The target is multidrug resistance-associated protein 4-like from Diabrotica, possibly a single domain of it: MRFANFTLITIAHRLQTIMQTDKVLLMDNGYLVECDHPYRLILKRGKFYDLVQQTGDATAAHLEDMAYKHFTQHHS

The starting binder is a nanobody: EVQLVESGGGLVQPGGSLRLSCAASGFNLELTLMSWVRQAPGKGLEWIGRIEPYGSTYYNPSLESLVTISRDNSKNTLYLQMNSLRAEDTATYYCARTRVLGGRDDPVGQLDVWGQGTTVTVSS

Co-folded model of the target and the binder:
Amino acid sequence: MRFANFTLITIAHRLQTIMQTDKVLLMDNGYLVECDHPYRLILKRGKFYDLVQQTGDATAAHLEDMAYKHFTQHHS
Amino acid sequence: EVQLVESGGGLVQPGGSLRLSCAASGFNLELTLMSWVRQAPGKGLEWIGRIEPYGSTYYNPSLESLVTISRDNSKNTLYLQMNSLRAEDTATYYCARTRVLGGRDDPVGQLDVWGQGTTVTVSS
């Protein structure tokens, strides 16, 4: 189970960088499934939302806050 | 710096209507997920509805025919219009900034910034 926790930490670190971008492209089996600002993808509660939720409650809340702050700074 | 102030509560007769206001400062309501909740005396919090960035609204199905959430972006103010009020609508009403992730799937459990509330009393 420690290895599973390490994997989750690695995923969360990469997501922190992604939350500070203007657009995320999410691919599934070679097809584009979602493409939007990470905050807007979180609001849609689709596959990107599911991925972020997997990081655990505290981490997911922090990641959402990062995406929200970036969104409001670049879309106001 | 971030602040929410509700107003517009008071005494109203059954069958009446009331519009509540929520003035926000320190952030842009237009780009923010916001909710209305209420707490009747001696009861837990009840979710009324939410408004998403750019205006989509969602409501508690039991209240959907009685309430409307709206926003005036030029005043950075959120509104709750309530119609056909009943005694059971007596409560303190709160607006809140809403988080989508990092909590329970309960809409009330994901609110991170709250106002002090405004009290509505429905009585003849």
């Amino acid at each position: 189970m420690r290895f599973a926790n390490f994997t989750l930490i690695t995923i969360a670190h990469r997501l922190q960088t992604i939350m500070q971008t203007d657009k995320v492209l999410l691919m599934d089996n070679g097809y584009l499934v979602e493409c939007d600002h990470p905050y807007r993808l979180i609001l849609k509660r689709g596959k990107f939302y599911d991925l972020v939720q997997q990081t655990g409650d505290a981490t997911a809340a922090h990641l959402e806050d990062m995406a929200y702050k970036h969104f409001t700074q670049h879309h106001s | 710096e971030v602040q929410l102030v509700e107003s517009g509560g008071g005494l109203v007769q059954p069958g009446g209507s009331l519009r509540l206001s929520c003035a926000a400062s320190g952030f842009n309501l237009e780009l923010t997920l916001m909710s209305w909740v209420r707490q009747a005396p001696g009861k837990g919090l009840e979710w009324i509805g939410r408004i998403e960035p750019y205006g989509s609204t969602y409501y508690n199905p039991s209240l959907e025919s009685l309430v409307t959430i709206s926003r005036d972006n030029s005043k950075n103010t959120l509104y709750l219009q309530m119609n056909s009020l009943r005694a059971e609508d007596t409560a303190t009403y709160y607006c809140a900034r809403t988080r989508v992730l990092g909590g329970r799937d309960d809409p009330v459990g994901q609110l991170d910034v709250w106002g002090q509330g405004t009290t509505v009393t429905v009585s003849s």

Residues are numbered sequentially along each chain, not by an antibody scheme. The site on the target is mostly helical. It offers nonpolar and aromatic surface through Tyr39, Ile42, Leu43, Tyr49, Val52, Ala60, Ala61, Tyr68 and Phe71, and polar or charged groups through Gln53, Asp57, Glu64, Asp65, Thr72 and the loop residue Arg45. Every structure and binding effect here is a computational prediction, not a measurement. Each mutant is made from, and compared with, the reference: the best nanobody so far, initially the starting one.

What do L101R and G102K, both in CDR3, do to binding? They are predicted to impair it severely. The binder's Leu101 nestles among target Ile42, Tyr49, Val52, Gln53, Ala60 and Glu64, while its neighbour Gly102 only grazes the surface. The mutant cannot be placed reliably, so any explanation is an inference, but two long, charged side chains seem ill suited to this largely nonpolar spot.

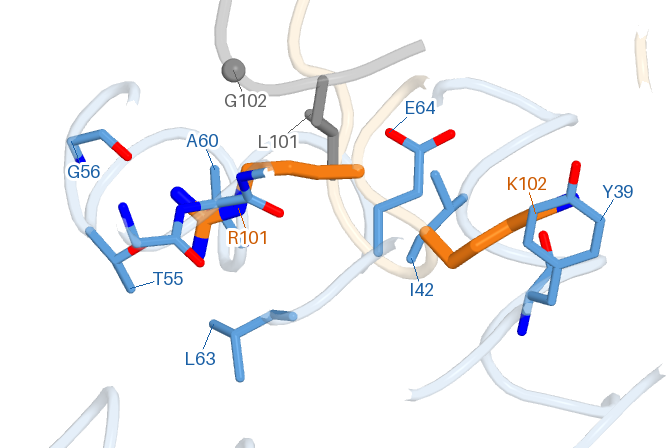
L101R and G102K laid onto the reference pose, with old side chains gray, new ones orange, and target residues, including Ile42, Val52 and Glu64, blue. Only one of the repeated predictions is pictured each time, with dashes for its possible hydrogen bonds; only those that persist from model to model count as bonds in the text.

The L33T, L101I mutant and the reference bind about equally: true or false? False; the mutant is predicted to bind far worse. In CDR1, Leu33 merely brushes target Tyr39 and Leu43, whereas the binder's Leu101 is extensively packed. No dependable pose emerges afterwards. Isoleucine branches nearer the backbone than leucine and may fit poorly, though the two edits cannot be separated.

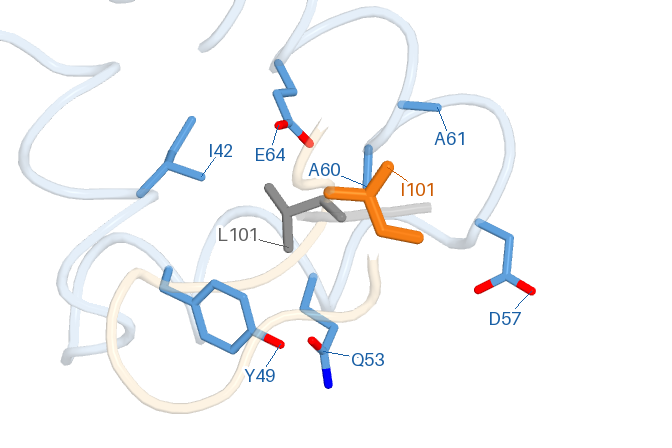
L101I laid onto the reference pose, among target Ile42, Tyr49, Gln53 and Glu64.

Is the L31F, T32N mutant a weaker or stronger partner? Much weaker, by prediction. The binder's Leu31 rests against target Phe71, Thr72 and Ser76, and its Thr32 both packs against and hydrogen-bonds to target Tyr68. The new contacts are uncertain. Asparagine can still hydrogen-bond, but its different reach and missing methyl group may suit that tyrosine less well.

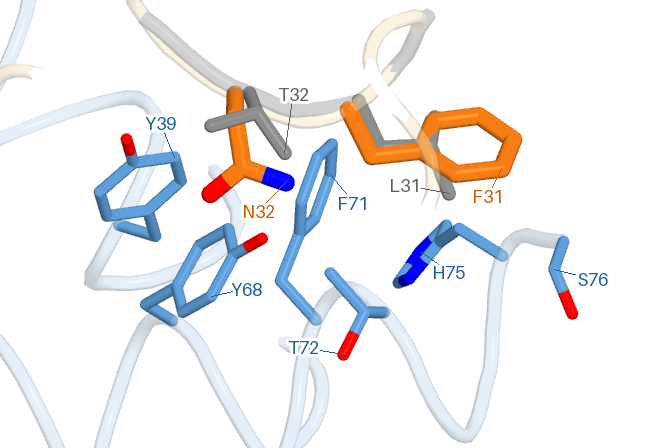
L31F and T32N laid onto the reference pose, beside target Tyr68, Phe71 and Thr72.

Should the pairing of N28H and L31I be avoided? Yes, predicted binding drops. The binder's Asn28 has only a glancing contact with target Tyr68. Histidine adds bulk there, and isoleucine reshapes the side chain facing target Phe71. Either might unsettle CDR1, but without a trustworthy pose the cause stays open.

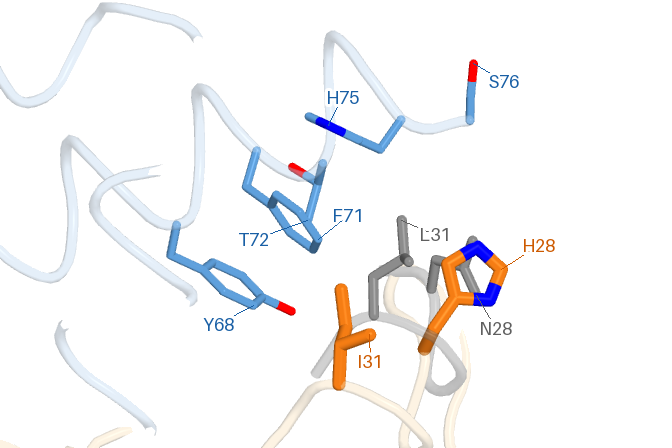
N28H and L31I near target Tyr68, Phe71 and Thr72.

How do N28V and L33S affect binding? They are computed to impair it. Both original residues touch the target only lightly, and the mutant has no reliable placement, so contacts do not explain the loss. Perhaps these side chains help CDR1 hold its shape.

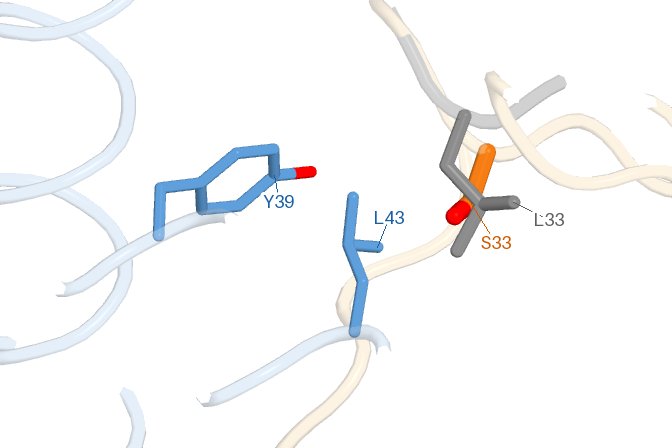
L33S beside target Tyr39 and Leu43.

With P53V and Y54F in CDR2, binding stays about the same: true or false? False; modelled binding is worse. The binder's Pro53 lies against target Leu43, and its Tyr54 against target Phe71. The edits remove a backbone constraint and a hydroxyl group. Either loss could matter, and the resulting pose is too uncertain to distinguish them.

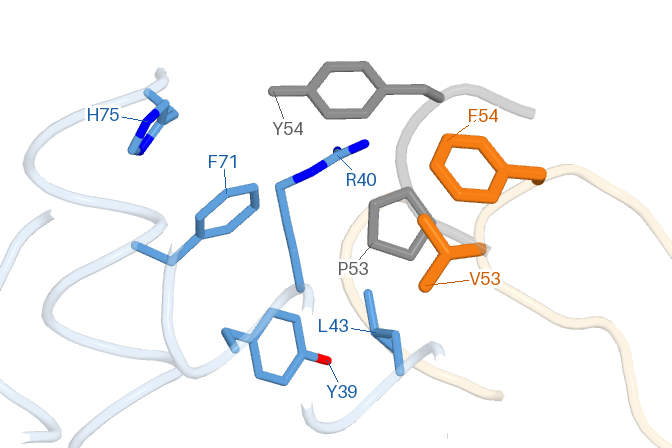
P53V and Y54F near target Arg40, Leu43 and Phe71.

Do Y54W, L101Y and G102N make a weaker or stronger partner? Weaker, the prediction suggests. All three enlarge binder residues, and no convincing arrangement is found. A tyrosine ring may be awkward where leucine fits between target Ile42, Tyr49 and Val52, though the other edits could contribute.

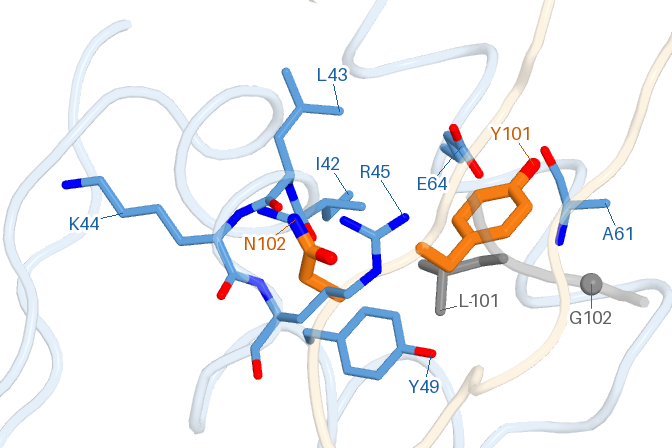
L101Y and G102N laid onto the reference pose, near target Ile42, Tyr49 and Glu64.

Should F27I with L31Y be avoided? No, the pair boosts predicted binding. The binder's Ile27 grazes target Tyr68, as phenylalanine did. Its Tyr31 keeps the packing against target Phe71 and Thr72, gives up Ser76, and adds a backbone hydrogen bond to target Tyr39. Further backbone bonds join binder Asn28 to target Tyr68 and binder Gly102 to target Gln53. The binder's Val100 gains some packing, while its Thr32, Tyr54 and Arg99 lose some. This suggests a resettling of the interface, attributable to neither edit alone. Both carry forward in the new reference.

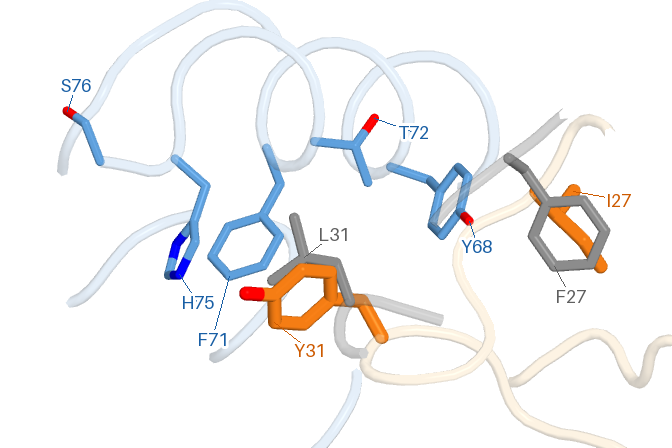
F27I and L31Y beside target Tyr68, Phe71 and Thr72.

What do N28P, T32S and L33W do to binding? They impair it in the model. The binder's Pro28 trades the backbone bond to target Tyr68 for packing against Thr72, while its Ser32 preserves threonine's hydrogen bond. Its Trp33 leans on target Arg45, which loses the salt bridge it has with binder Glu52 in the reference, and binder Tyr31 leaves target Thr72. The bulky indole may disturb the charge pair.

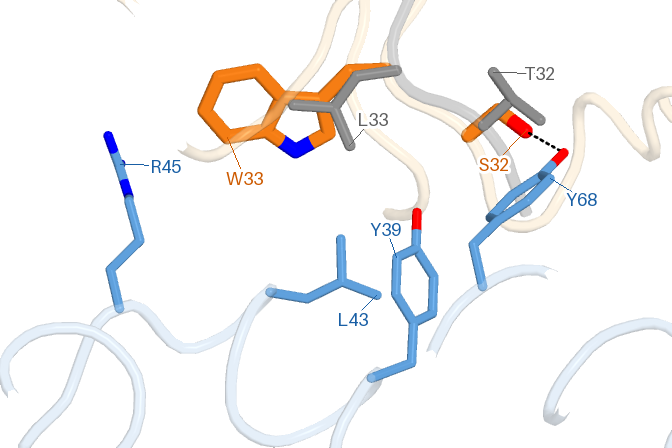
T32S and L33W near target Leu43, Arg45 and Tyr68.

The R50K, T98P mutant binds about as well as the reference: true or false? False; it is predicted to bind far worse. The binder's Arg50 sits near target Arg45, and lysine keeps that like charge. Binder Thr98 hardly meets target Glu64, but proline could bend the start of CDR3. With no credible pose, this remains conjecture.

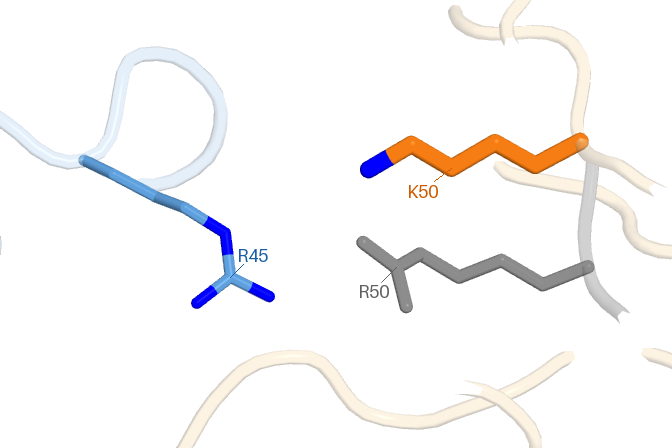
R50K beside target Arg45.

Is the Y31D, E52D, V100R mutant a weaker or stronger partner? Far weaker, as computed. In the reference, binder Val100 fits against target Ile42, Leu43, Arg45, Tyr49 and Glu64. The mutant's contacts are unresolved, but there are several plausible costs: arginine brings bulk and positive charge beside target Arg45, binder Asp31 lacks a ring for packing, and binder Asp52 has less reach for the salt bridge.

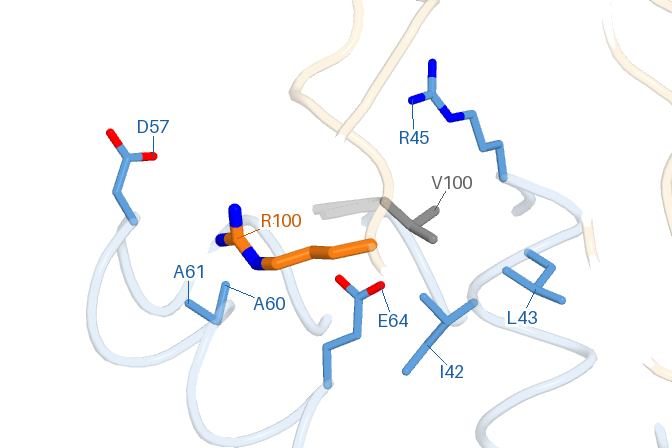
V100R among target Ile42, Leu43, Arg45 and Glu64.

Should I27F with Y54F be avoided? Yes, expected binding falls. Binder position 27 skims target Tyr68 with either side chain. In this reference, binder Tyr54 hydrogen-bonds to target Arg40, whereas phenylalanine only rests against it. Losing the hydroxyl may cost something, but so may the reversal at 27.

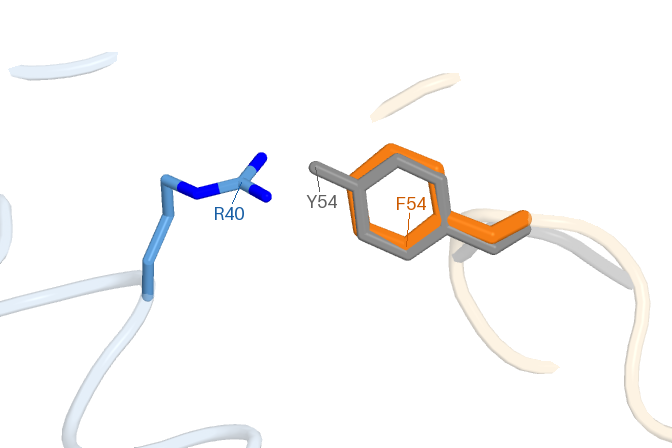
Y54F beside target Arg40.

How do I27F and T32S affect binding? They sharply impair it, by prediction. Binder Thr32 hydrogen-bonds to target Tyr68 in the reference, and the mutant cannot be positioned with confidence. Again a mutant restoring binder Phe27 fares worse, hinting that isoleucine supports the loop better, although its faint target contact offers no explanation.

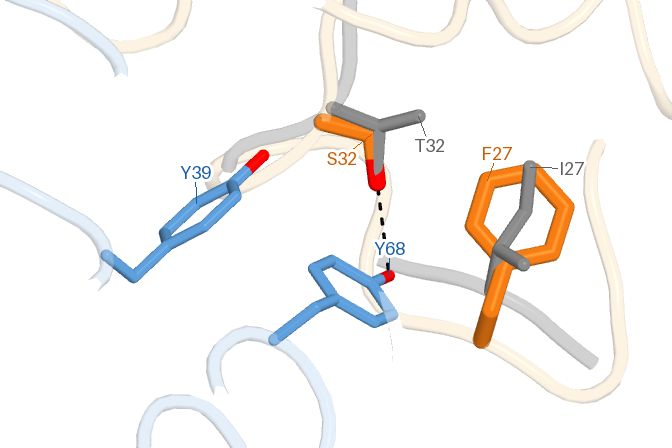
I27F and T32S near target Tyr39 and Tyr68.

N28P with T98V leaves binding about equal: true or false? False; computed binding is worse. The binder's Pro28 again swaps a bond to target Tyr68 for contact with Thr72, and its Val98 stays as peripheral as threonine. Binder Thr32 and Leu33 gain packing, but binder Tyr31 loses its bond to target Tyr39, binder Glu52 its salt bridge, and binder Val100 its packing against target Glu64. Those losses plausibly outweigh the gains.

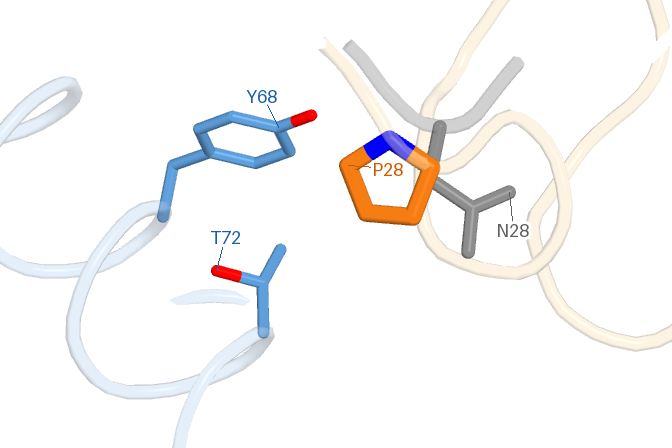
N28P near target Tyr68 and Thr72.

Do V100W and R104I, both in CDR3, give a weaker or stronger partner? A far weaker one, the model indicates. Binder Val100 is closely surrounded by target Ile42, Leu43, Arg45 and Tyr49, with its backbone bonded to target Glu64, whereas binder Arg104 makes no lasting contact. The mutant finds no reliable pose. Tryptophan is probably too large for valine's niche, though an indirect effect of R104I cannot be excluded.

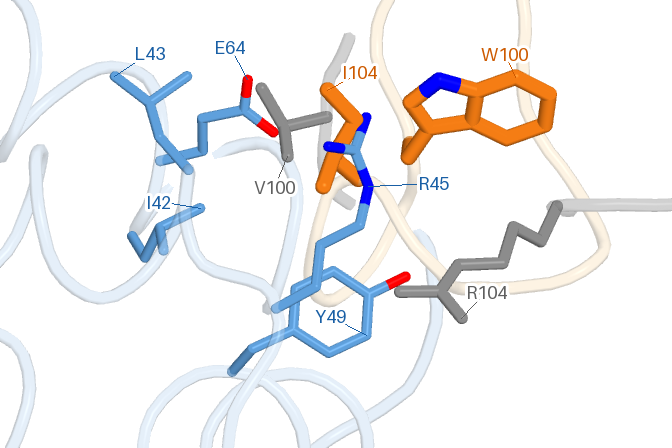
V100W and R104I laid onto the reference pose, with target Ile42, Leu43, Arg45, Tyr49 and Glu64.

Should the combination of Y31F, L101R and R104Y be avoided? Yes, modelled binding drops. Binder Phe31 retains tyrosine's contacts, and position 104 has no lasting contact either way. Binder Arg101 forms a salt bridge with target Asp57 but forfeits leucine's packing and its backbone bond to target Glu64. Binder Gly102 also loses its bond to target Gln53, while binder Val100 gains one to target Arg45. The new polar contacts seem a poor exchange for a well-seated leucine.

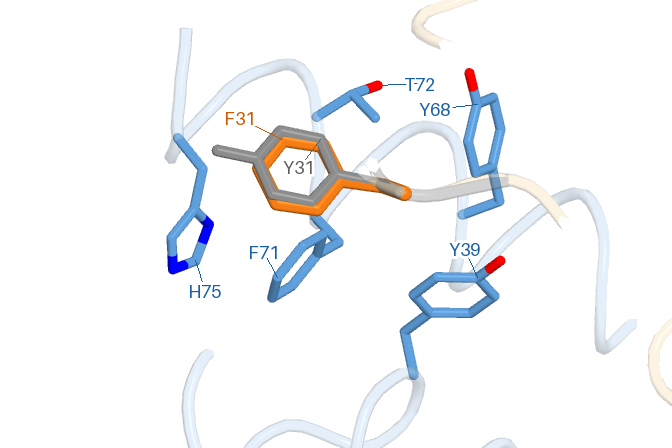
Y31F near target Tyr39, Phe71 and Thr72.

What do N28P and Y54D do to binding? They are predicted to improve it. Binder Pro28 once more exchanges the backbone bond to target Tyr68 for packing against target Thr72. Binder Asp54 gives up tyrosine's hydrogen bond to target Arg40 and finds no regular partner. Elsewhere, binder Thr32 settles against target Tyr68, and binder Tyr31 leaves target Thr72. The contacts do not clearly explain the gain. Unlike the earlier N28P mutants, however, this one does not lose the salt bridge from binder Glu52 to target Arg45, so the proline's value may depend on its companions. Both edits join the reference.

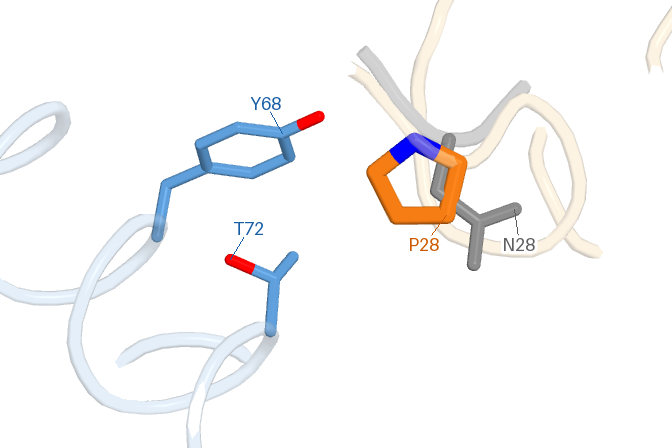
N28P beside target Tyr68 and Thr72.

The T32S, V100P mutant and the reference bind about equally: true or false? False; the mutant is computed to bind far worse, and its placement is uncertain. Serine lacks the methyl group that may help binder Thr32 pack against target Tyr68. Proline reshapes the snugly fitted binder position 100 and removes its backbone NH, which could break the hydrogen bond to target Glu64. Either edit, or both, could account for the loss.

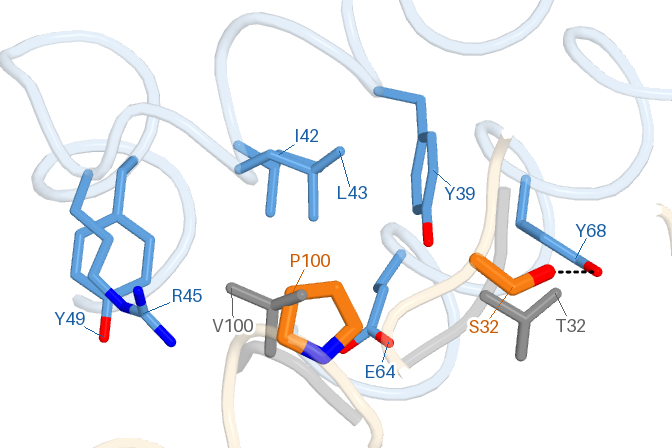
T32S and V100P with target Ile42, Tyr49, Glu64 and Tyr68.

Is the Y31I, P53V, G103K mutant a weaker or stronger partner? Stronger, by prediction. Binder Ile31 keeps the backbone bond to target Tyr39 and the packing against target Phe71, dropping a contact with target His75. Binder Val53 rests on target Leu43 as proline did, and binder Lys103, like glycine, only skims target Asp57. The gains lie elsewhere: binder Arg97 now packs against target Tyr68, binder Arg99 against target Glu64, and binder Val100 against target Leu43. CDR3 seems to sit more closely, though no single edit can take the credit. Binder Ile31 and Val53 each appear in an earlier, poorer mutant, so context probably matters. All three edits carry forward.

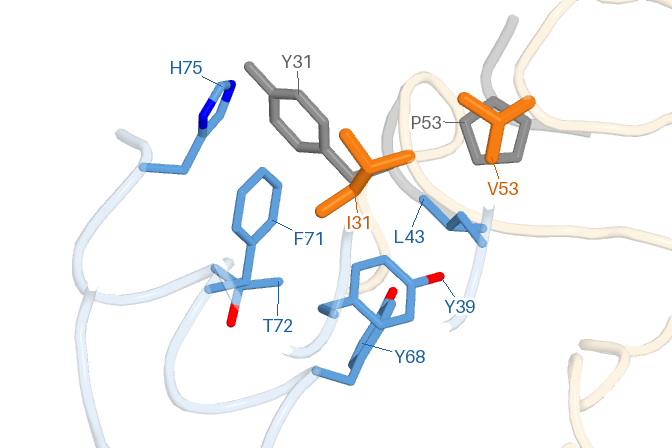
Y31I and P53V near target Tyr39, Leu43 and Phe71.

This mutant is the best of the series. It differs from the starting nanobody by F27I, N28P, L31I, P53V, Y54D and G103K, and is predicted to bind far better, with moderate confidence in the modelled interface.

Its sequence is: EVQLVESGGGLVQPGGSLRLSCAASGIPLEITLMSWVRQAPGKGLEWIGRIEVDGSTYYNPSLESLVTISRDNSKNTLYLQMNSLRAEDTATYYCARTRVLGKRDDPVGQLDVWGQGTTVTVSS

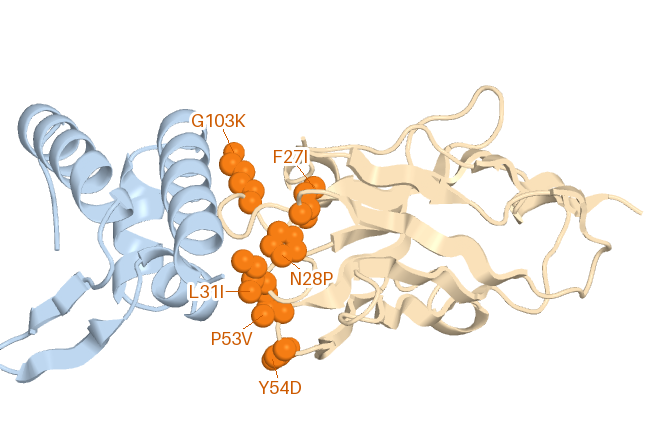
The whole final complex, with the target pale blue, the binder pale orange, and side chains that differ from the start as orange spheres.

The predictions favor an interface centred on two aliphatic residues in CDR3: a compact valine at 100 against target Ile42, Leu43 and Tyr49, and a leucine at 101 reaching target Val52 and Ala60, both with backbone bonds to target Glu64. Every mutant that replaces either fares worse, although each also carries other edits. Around them, binder Gly102 bonds to target Gln53, binder Arg97 pairs with target Asp65, and binder Glu52 pairs with target Arg45.

In CDR1, the predictions favor threonine at 32 to hydrogen-bond and pack with target Tyr68, a side chain with ample nonpolar surface at 31 against target Phe71, and probably isoleucine at 27. Proline at 28 suits target Thr72 only in some combinations. In CDR2, a small nonpolar residue at 53 covers target Leu43, while 54 need not be aromatic. The models argue against charge or large rings at binder positions 100 and 101, against proline at 98 or 100, and against trading close nonpolar packing for a new salt bridge.